Swapping side chains on a minibinder against a DUF4440 protein

The target is a DUF4440 domain-containing protein from Oxalobacteraceae, possibly one domain of a longer chain.

Target sequence: MHDDEQAIRNLIASWIEASADGDVERLRLLMADDVVFLTPCQAPLRGRDAFMAVFEKGLQHYRIDARSEVREVRVVGDSAYCWTHLTVTITPTKTGLPMRRSGDALSFLQKQAGGNWVIVRDANMLMPEPAPAGSM

The starting design is an 84-residue helical minibinder: SADERRMAELKDRIIELINKPNPDEADKREIVELLKELAMIDVQEAAGFVFGLLDEHEKYGDPGDPFMNRLLLELFVEVMQHAI

The site on the target includes a helical face carrying Val54, Phe55, Lys57, Gly58 and His61, strand residues such as Tyr62, Ile90, Met99, Arg101 and Asn124, and a loop region from Thr39 to Leu45. The binder meets it with helices 2, 3 and 4 and its tail. All structures and binding effects described here are computed predictions, and none has been measured.

Each round swaps binder residues in the template, meaning the best design so far, and is judged against that template.

Round 1. What do A39L and Q44A do together? Ala39 in helix 2 rests on target Gln42 and shares a backbone hydrogen bond with Ala43, while Gln44 in helix 3 lies against target Leu45 and Ala50.

Result: Predicted binding is improved, and this becomes the template. Leu39 keeps the alanine's contacts, Ala44 only grazes the target, and binder Val43 gains target Ala43. The loop may fit more snugly, though neither swap can be credited alone.

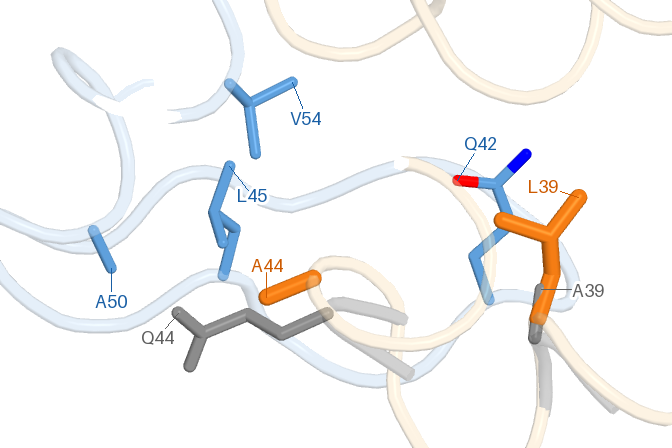
A39L and Q44A, with old side chains gray, new ones orange, and target Gln42, Leu45, Ala50 and Val54 blue. In every panel, a dashed line is a polar contact in that particular model; only those that persist from model to model count as bonds in the text.

Round 2. How do L39N, V77Q and I84H fare? Leu39 touches target Gln42, Val77 in helix 4 meets target Ile90, Met99 and Arg101, and Ile84 in the tail meets target Val88 and Leu126.

Result: The design scores below the template. Asn39 and His84 form hydrogen bonds to target Gln42 and Asp122, respectively, but Gln77 retains only Met99. The polar gains probably fail to repay the lost nonpolar packing.

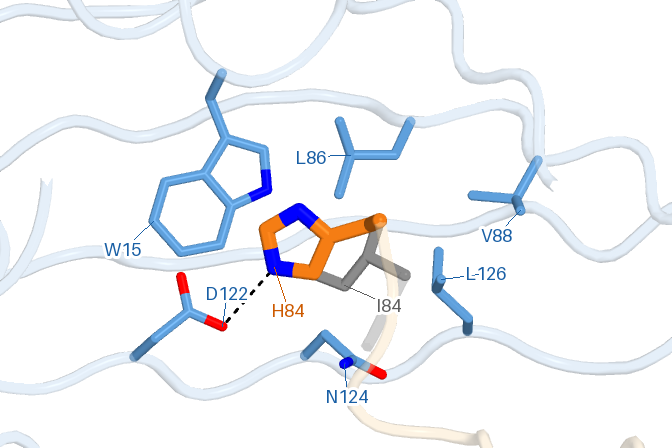
I84H among target Leu86, Val88, Asp122 and Leu126.

Round 3. What follows from L73V? Leu73 in helix 4 sits against target Tyr62 and Met99, with a backbone hydrogen bond to Tyr62.

Result: Predicted binding is greatly reduced. Val73 keeps Met99 but loses Tyr62 entirely. Valine branches close to the backbone and may lack the reach needed here.

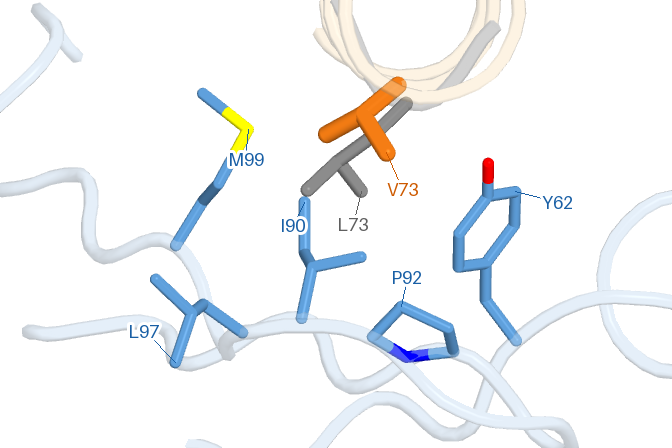
L73V beside target Tyr62, Ile90 and Met99.

Round 4. What is the effect of F51R? The binder's Phe51, in helix 3, lies across target Val54, Lys57 and Gly58.

Result: The swap is predicted to be strongly deleterious. Arg51 touches target Ala53, Val54 and Lys57 but leaves Gly58. A flat ring probably covers the surface over this glycine better than a flexible, charged chain.

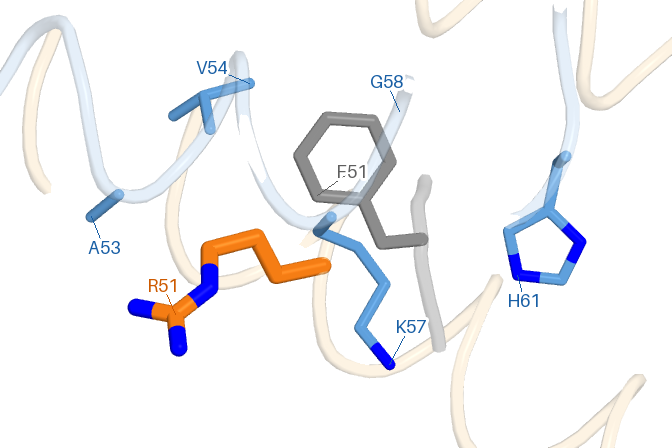
F51R with target Ala53, Val54, Lys57 and Gly58.

Round 5. What about L73D, which puts an acid where leucine meets target Tyr62 and Met99?

Result: It scores above the template and replaces it. Asp73 touches both residues and hydrogen bonds to Tyr62. Set beside the valine result, this suggests that engaging the tyrosine matters more than being hydrophobic.

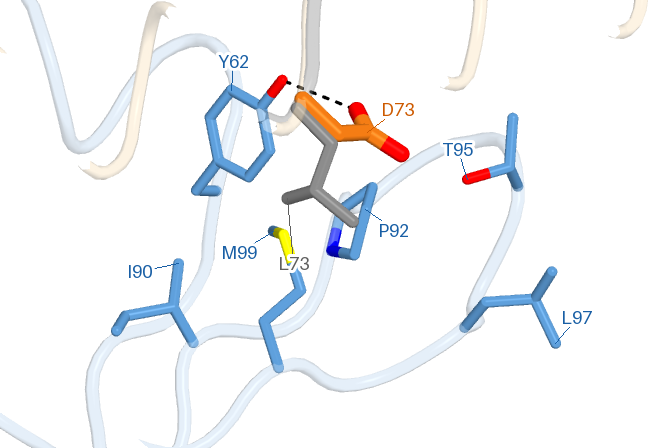
L73D near target Tyr62, Pro92 and Met99.

Round 6. How do M40D and D55L compare with the template? Met40 in helix 2 brushes target Cys41 through Ala43. Asp55 in helix 3 forms a salt bridge with target Lys57 and a hydrogen bond with His61.

Result: The pair scores far below it. Asp40 bonds to the backbone of target Ala43, but binder Leu39 loses its hold on that loop. Leu55 touches His61 without either polar link. The damage could come from either site.

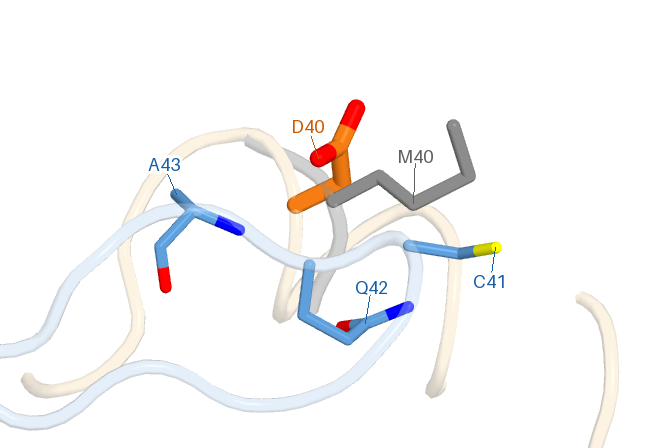
M40D alongside target Cys41, Gln42 and Ala43.

Round 7. What happens with L54P? Leu54 in helix 3 leans on target His61 and Tyr62.

Result: Predicted binding is reduced. Pro54 only skims His61, and binder Asp73 loses Tyr62, although binder Phe51 picks up both target residues. Proline lacks a backbone amide hydrogen and may distort the helix.

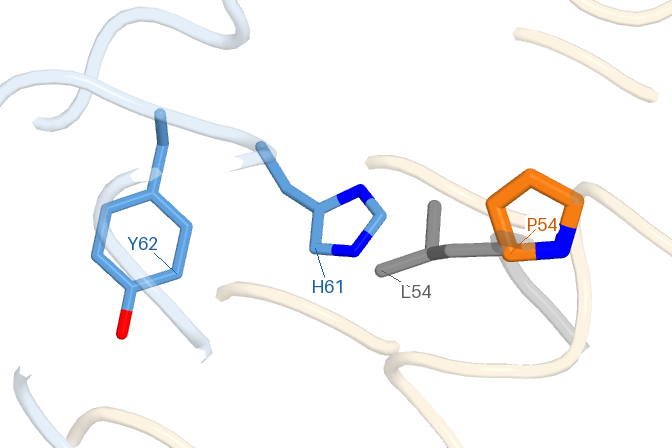
L54P facing target His61 and Tyr62.

Round 8. And if L54P comes with L39R and D55E? Leu54 contacts target His61 and Tyr62, Leu39 holds target Gln42 and Ala43, and Asp55 pairs with target Lys57 and His61.

Result: The combination is predicted to be strongly deleterious. Arg39 adds a hydrogen bond to Gln42, but Pro54 misses Tyr62, and Glu55 merely brushes target Gln60. Keeping the negative charge does not preserve the salt bridge, perhaps because the neighboring proline disturbs the geometry.

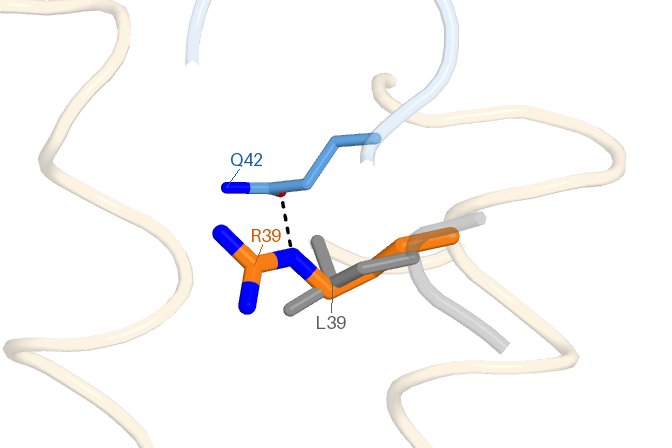
L39R next to target Gln42.

Round 9. What comes of D42L and Q81R? Asp42, in a binder loop, grazes target Ala43. Gln81 in the tail rests on target Thr39 and hydrogen bonds to Arg101, Asn124 and the backbone of Leu126.

Result: The design scores below the template. Leu42 stays peripheral. Arg81 keeps Thr39 and a backbone bond to Asn124, but drops the other hydrogen bonds and brings its positive charge near Arg101, a plausible source of the loss.

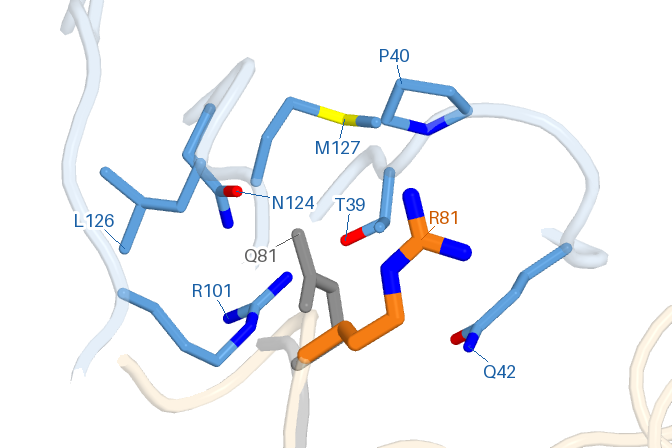
Q81R amid target Thr39, Arg101, Asn124 and Leu126.

Round 10. Where do M40R, E78L and I84V lead? Met40 lightly touches target Cys41 through Ala43. Glu78 in helix 4 has a backbone hydrogen bond to target Gln42 and a salt bridge to Arg101, and Ile84 now only skims target Ile64, Leu86 and Val88.

Result: The set is predicted to be beneficial, and all three swaps enter the template. Val84 settles against Leu86 and makes a backbone hydrogen bond to target Ser19. Arg40 remains marginal, and Leu78 keeps the backbone bond without the salt bridge. A better seated tail may be responsible, but no swap is tested alone.

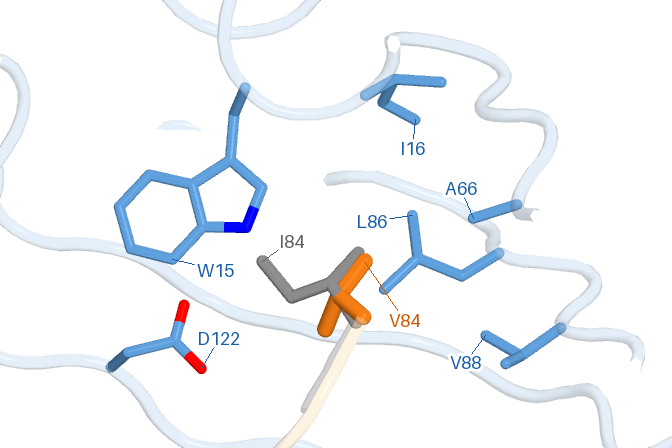
I84V near target Trp15, Leu86 and Val88.

Round 11. How do V43L, F76Y and V77L perform? Val43 in helix 3 meets target Ala43 and Leu45. In helix 4, Phe76 meets target Gly58, Tyr62 and Ile90, and Val77 meets target Met99 and Arg101.

Result: Predicted binding is reduced. Tyr76 keeps the ring's contacts, Leu43 trades Ala43 for target Gln42, and Leu77 adds Ile90 and a backbone bond to Arg101. Binder Gln81, however, loses hydrogen bonds to target Arg101, Asn124 and Leu126, so the added bulk may displace the tail.

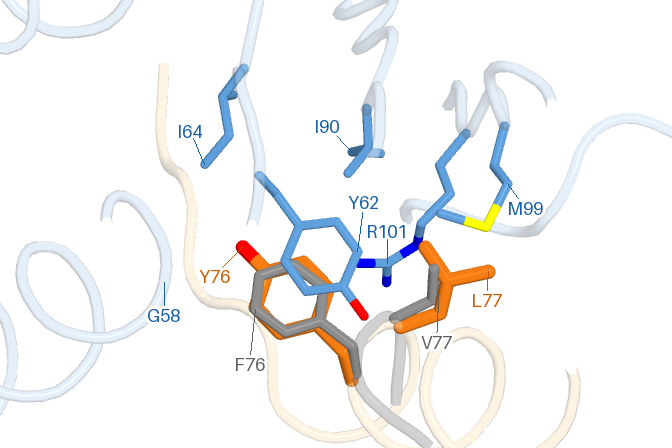
F76Y and V77L with target Tyr62, Ile90, Met99 and Arg101.

Round 12. What does V43H do where valine contacts target Ala43 and Leu45?

Result: It scores far below the template. His43 retains only Leu45, and farther away binder Glu58 loses its hydrogen bond to target His61. A larger, polar ring seems ill suited to this small nonpolar patch.

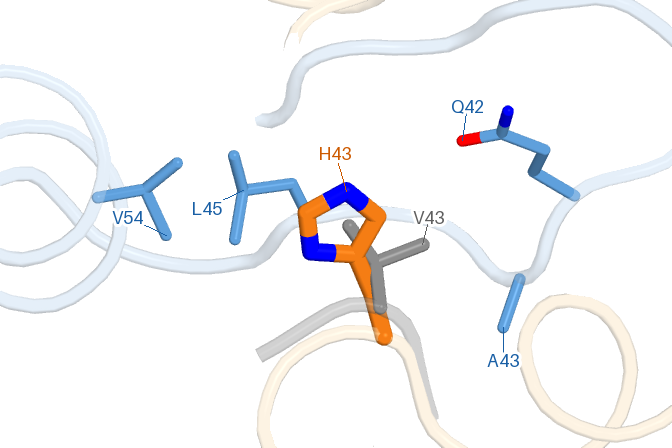
V43H beside target Gln42, Ala43 and Leu45.

Round 13. What is the outcome of L39F, L72P and F76K? Leu39 holds target Gln42 and Ala43, Leu72 in helix 4 grazes target Tyr62, and Phe76 sits among target Gly58, Tyr62 and Ile90.

Result: Predicted binding is sharply reduced. Phe39 keeps the same contacts, Pro72 has no stable partner, and Lys76 turns toward target Pro92, Thr95 and Met99. Binder Leu54 and Asp73 both lose Tyr62. The missing ring at position 76 and a proline in the helix are both plausible causes.

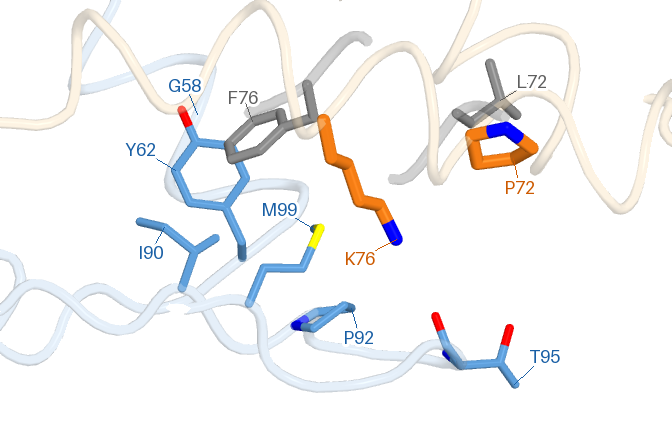
F76K and L72P near target Tyr62, Pro92, Thr95 and Met99.

Round 14. How does the design respond to R40I and V84M? Arg40 brushes target Cys41 through Ala43, while Val84 contacts target Leu86 and Ser19.

Result: The pair is predicted to be strongly deleterious. Ile40 still makes only glancing contact. Met84 leaves Ser19 and Leu86 for target Val88, Ile90 and Leu126, and binder Ala83 loses target Phe55. The longer side chain may pull the tail out of place, though R40I could contribute.

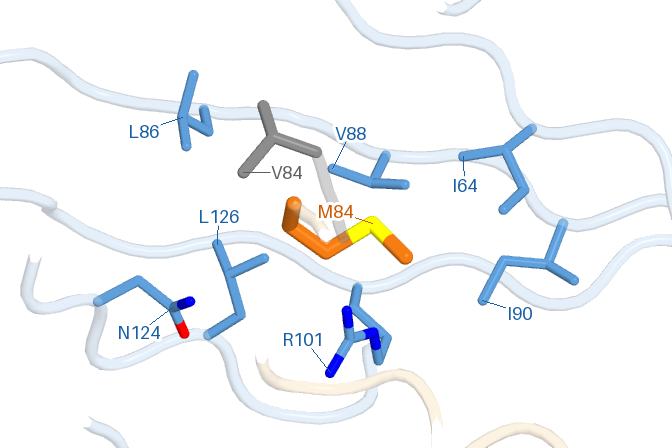
V84M among target Leu86, Val88, Ile90 and Leu126.

Round 15. What do F76D and Q81T bring? Phe76 lies against target Gly58, Tyr62 and Ile90, and Gln81 bonds to target Arg101, Asn124 and Leu126.

Result: The design scores far below the template, and the binder shifts on the target. Asp76 keeps only Tyr62, and Thr81 makes no lasting contact. Losing aromatic packing and a polar network together probably unseats it.

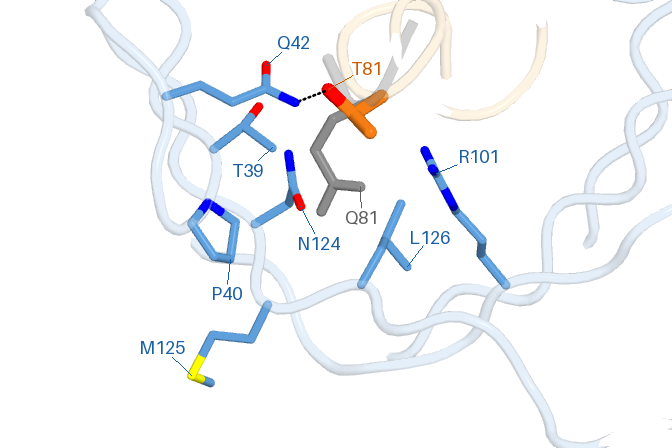
Q81T with target Thr39, Arg101, Asn124 and Leu126.

Round 16. How does F51R behave in the current template, where binder Phe51 still covers target Val54, Lys57 and Gly58?

Result: Predicted binding is again greatly reduced. Arg51 hydrogen bonds to target Gln60, but abandons Val54 and Gly58 and sits close to the positive Lys57. Lost cover over Gly58 is common to both attempts, and repulsion may add to it here.

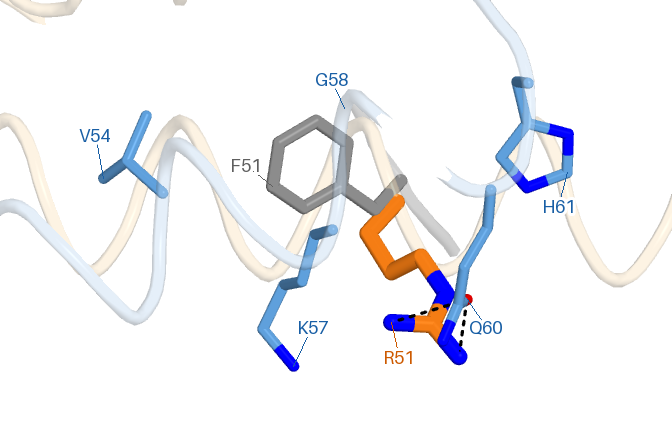
F51R beside target Val54, Lys57, Gly58 and Gln60.

Round 17. What happens with Q81E, which puts an acid in place of the amide bonded to target Arg101, Asn124 and Leu126?

Result: The swap is predicted to be deleterious. Glu81 gains a salt bridge to Arg101 and keeps the backbone bond to Asn124, but loses the other bonds to Asn124 and Leu126. The likely reason is that glutamine's side chain can both donate and accept hydrogen bonds, whereas glutamate's only accepts.

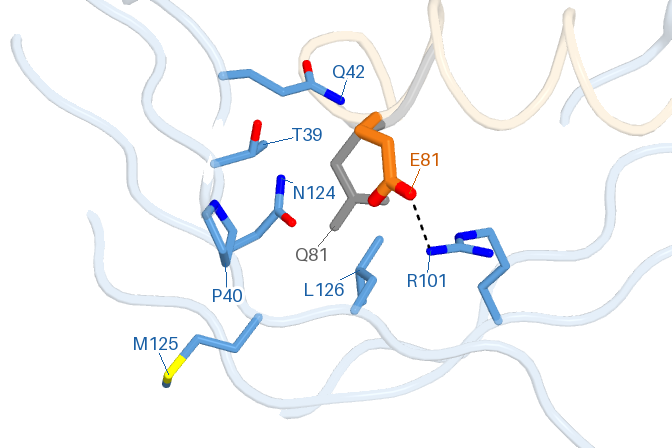
Q81E amid target Thr39, Arg101, Asn124 and Leu126.

Round 18. How do E58D, F76D and H82S fare? Glu58 in helix 3 hydrogen bonds to target His61, Phe76 meets target Gly58, Tyr62 and Ile90, and His82 in the tail rests on the target's Leu45 and Phe51.

Result: They score far below the template. Asp58 switches to a salt bridge with target Lys94, Asp76 keeps only Tyr62, and Ser82 makes just faint contacts. Binder Leu54 and Asp73 lose Tyr62, as in each round that removes the ring at position 76, suggesting that it supports their packing.

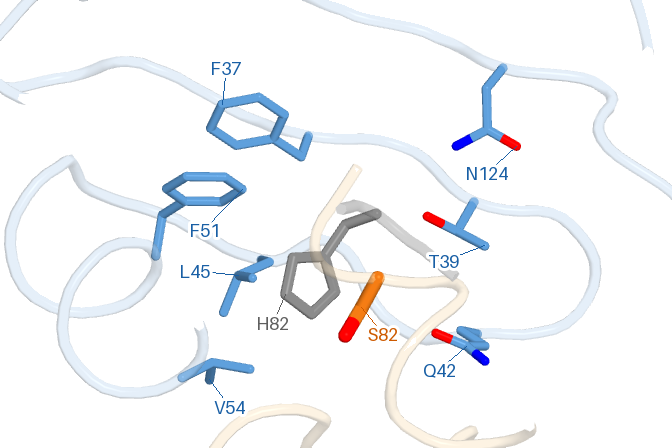
H82S near target Thr39, Gln42, Leu45 and Phe51.

Round 19. What is the effect of A47M? Ala47 in helix 3 sits against target Val54.

Result: Predicted binding is greatly reduced. Met47 keeps Val54 and adds target Leu45, but binder Glu58, His82 and Ala83 lose target His61, Phe51 and Phe55, respectively. The larger side chain may act as a wedge where the helices approach closely.

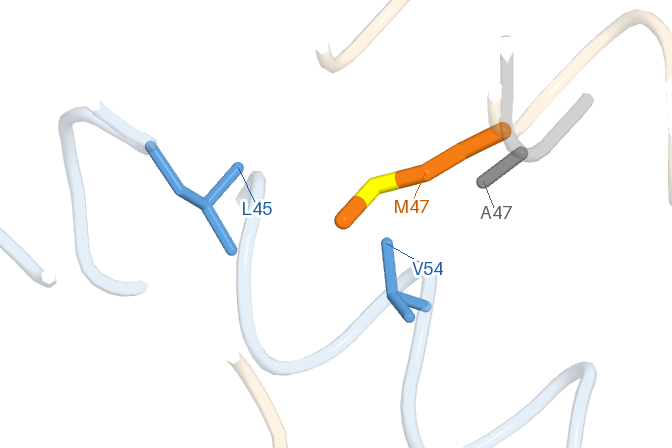
A47M against target Leu45 and Val54.

The best design is the template from round 10, which scores far above the start and has a confidently predicted interface. It carries A39L, M40R, Q44A, L73D, E78L and I84V.

Final sequence: SADERRMAELKDRIIELINKPNPDEADKREIVELLKELLRIDVAEAAGFVFGLLDEHEKYGDPGDPFMNRLLDELFVLVMQHAV

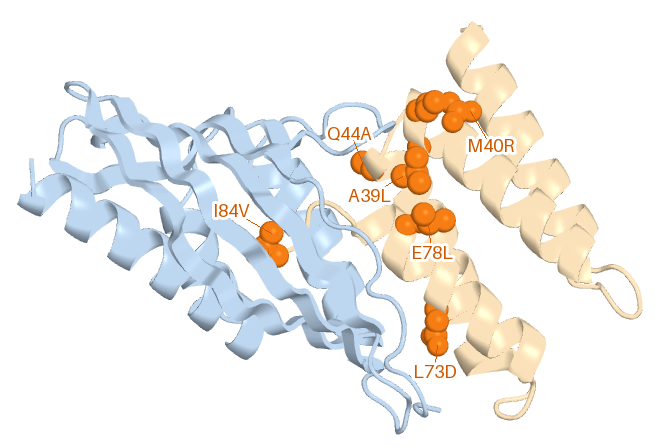
The whole final complex, with the target pale blue, the binder pale orange and side chains that differ from the start as orange spheres.

What does this target want from a binder? Along helix 3, the predictions favor compact nonpolar residues at Val43 and Ala47, an aromatic Phe51 over target Val54 and Gly58, and Leu54 against target His61 and Tyr62. The binder's Asp55 and Glu58 supply polar links to target Lys57 and His61, though neither is tested alone.

In helix 4, the predictions favor holding target Tyr62 with a hydrogen-bonding Asp73 and, judging from combined swaps, the ring of Phe76. In the tail, they favor the neutral amide of Gln81 beside target Arg101 and Asn124 and, less certainly, a short Val84 against target Leu86.

The predictions argue against extra bulk at binder positions 43 and 47, arginine at 51, proline at 54, valine at 73, and charge at 76 or 81. A new hydrogen bond or salt bridge is often a poor trade in these models when it costs contacts that already hold the interface together.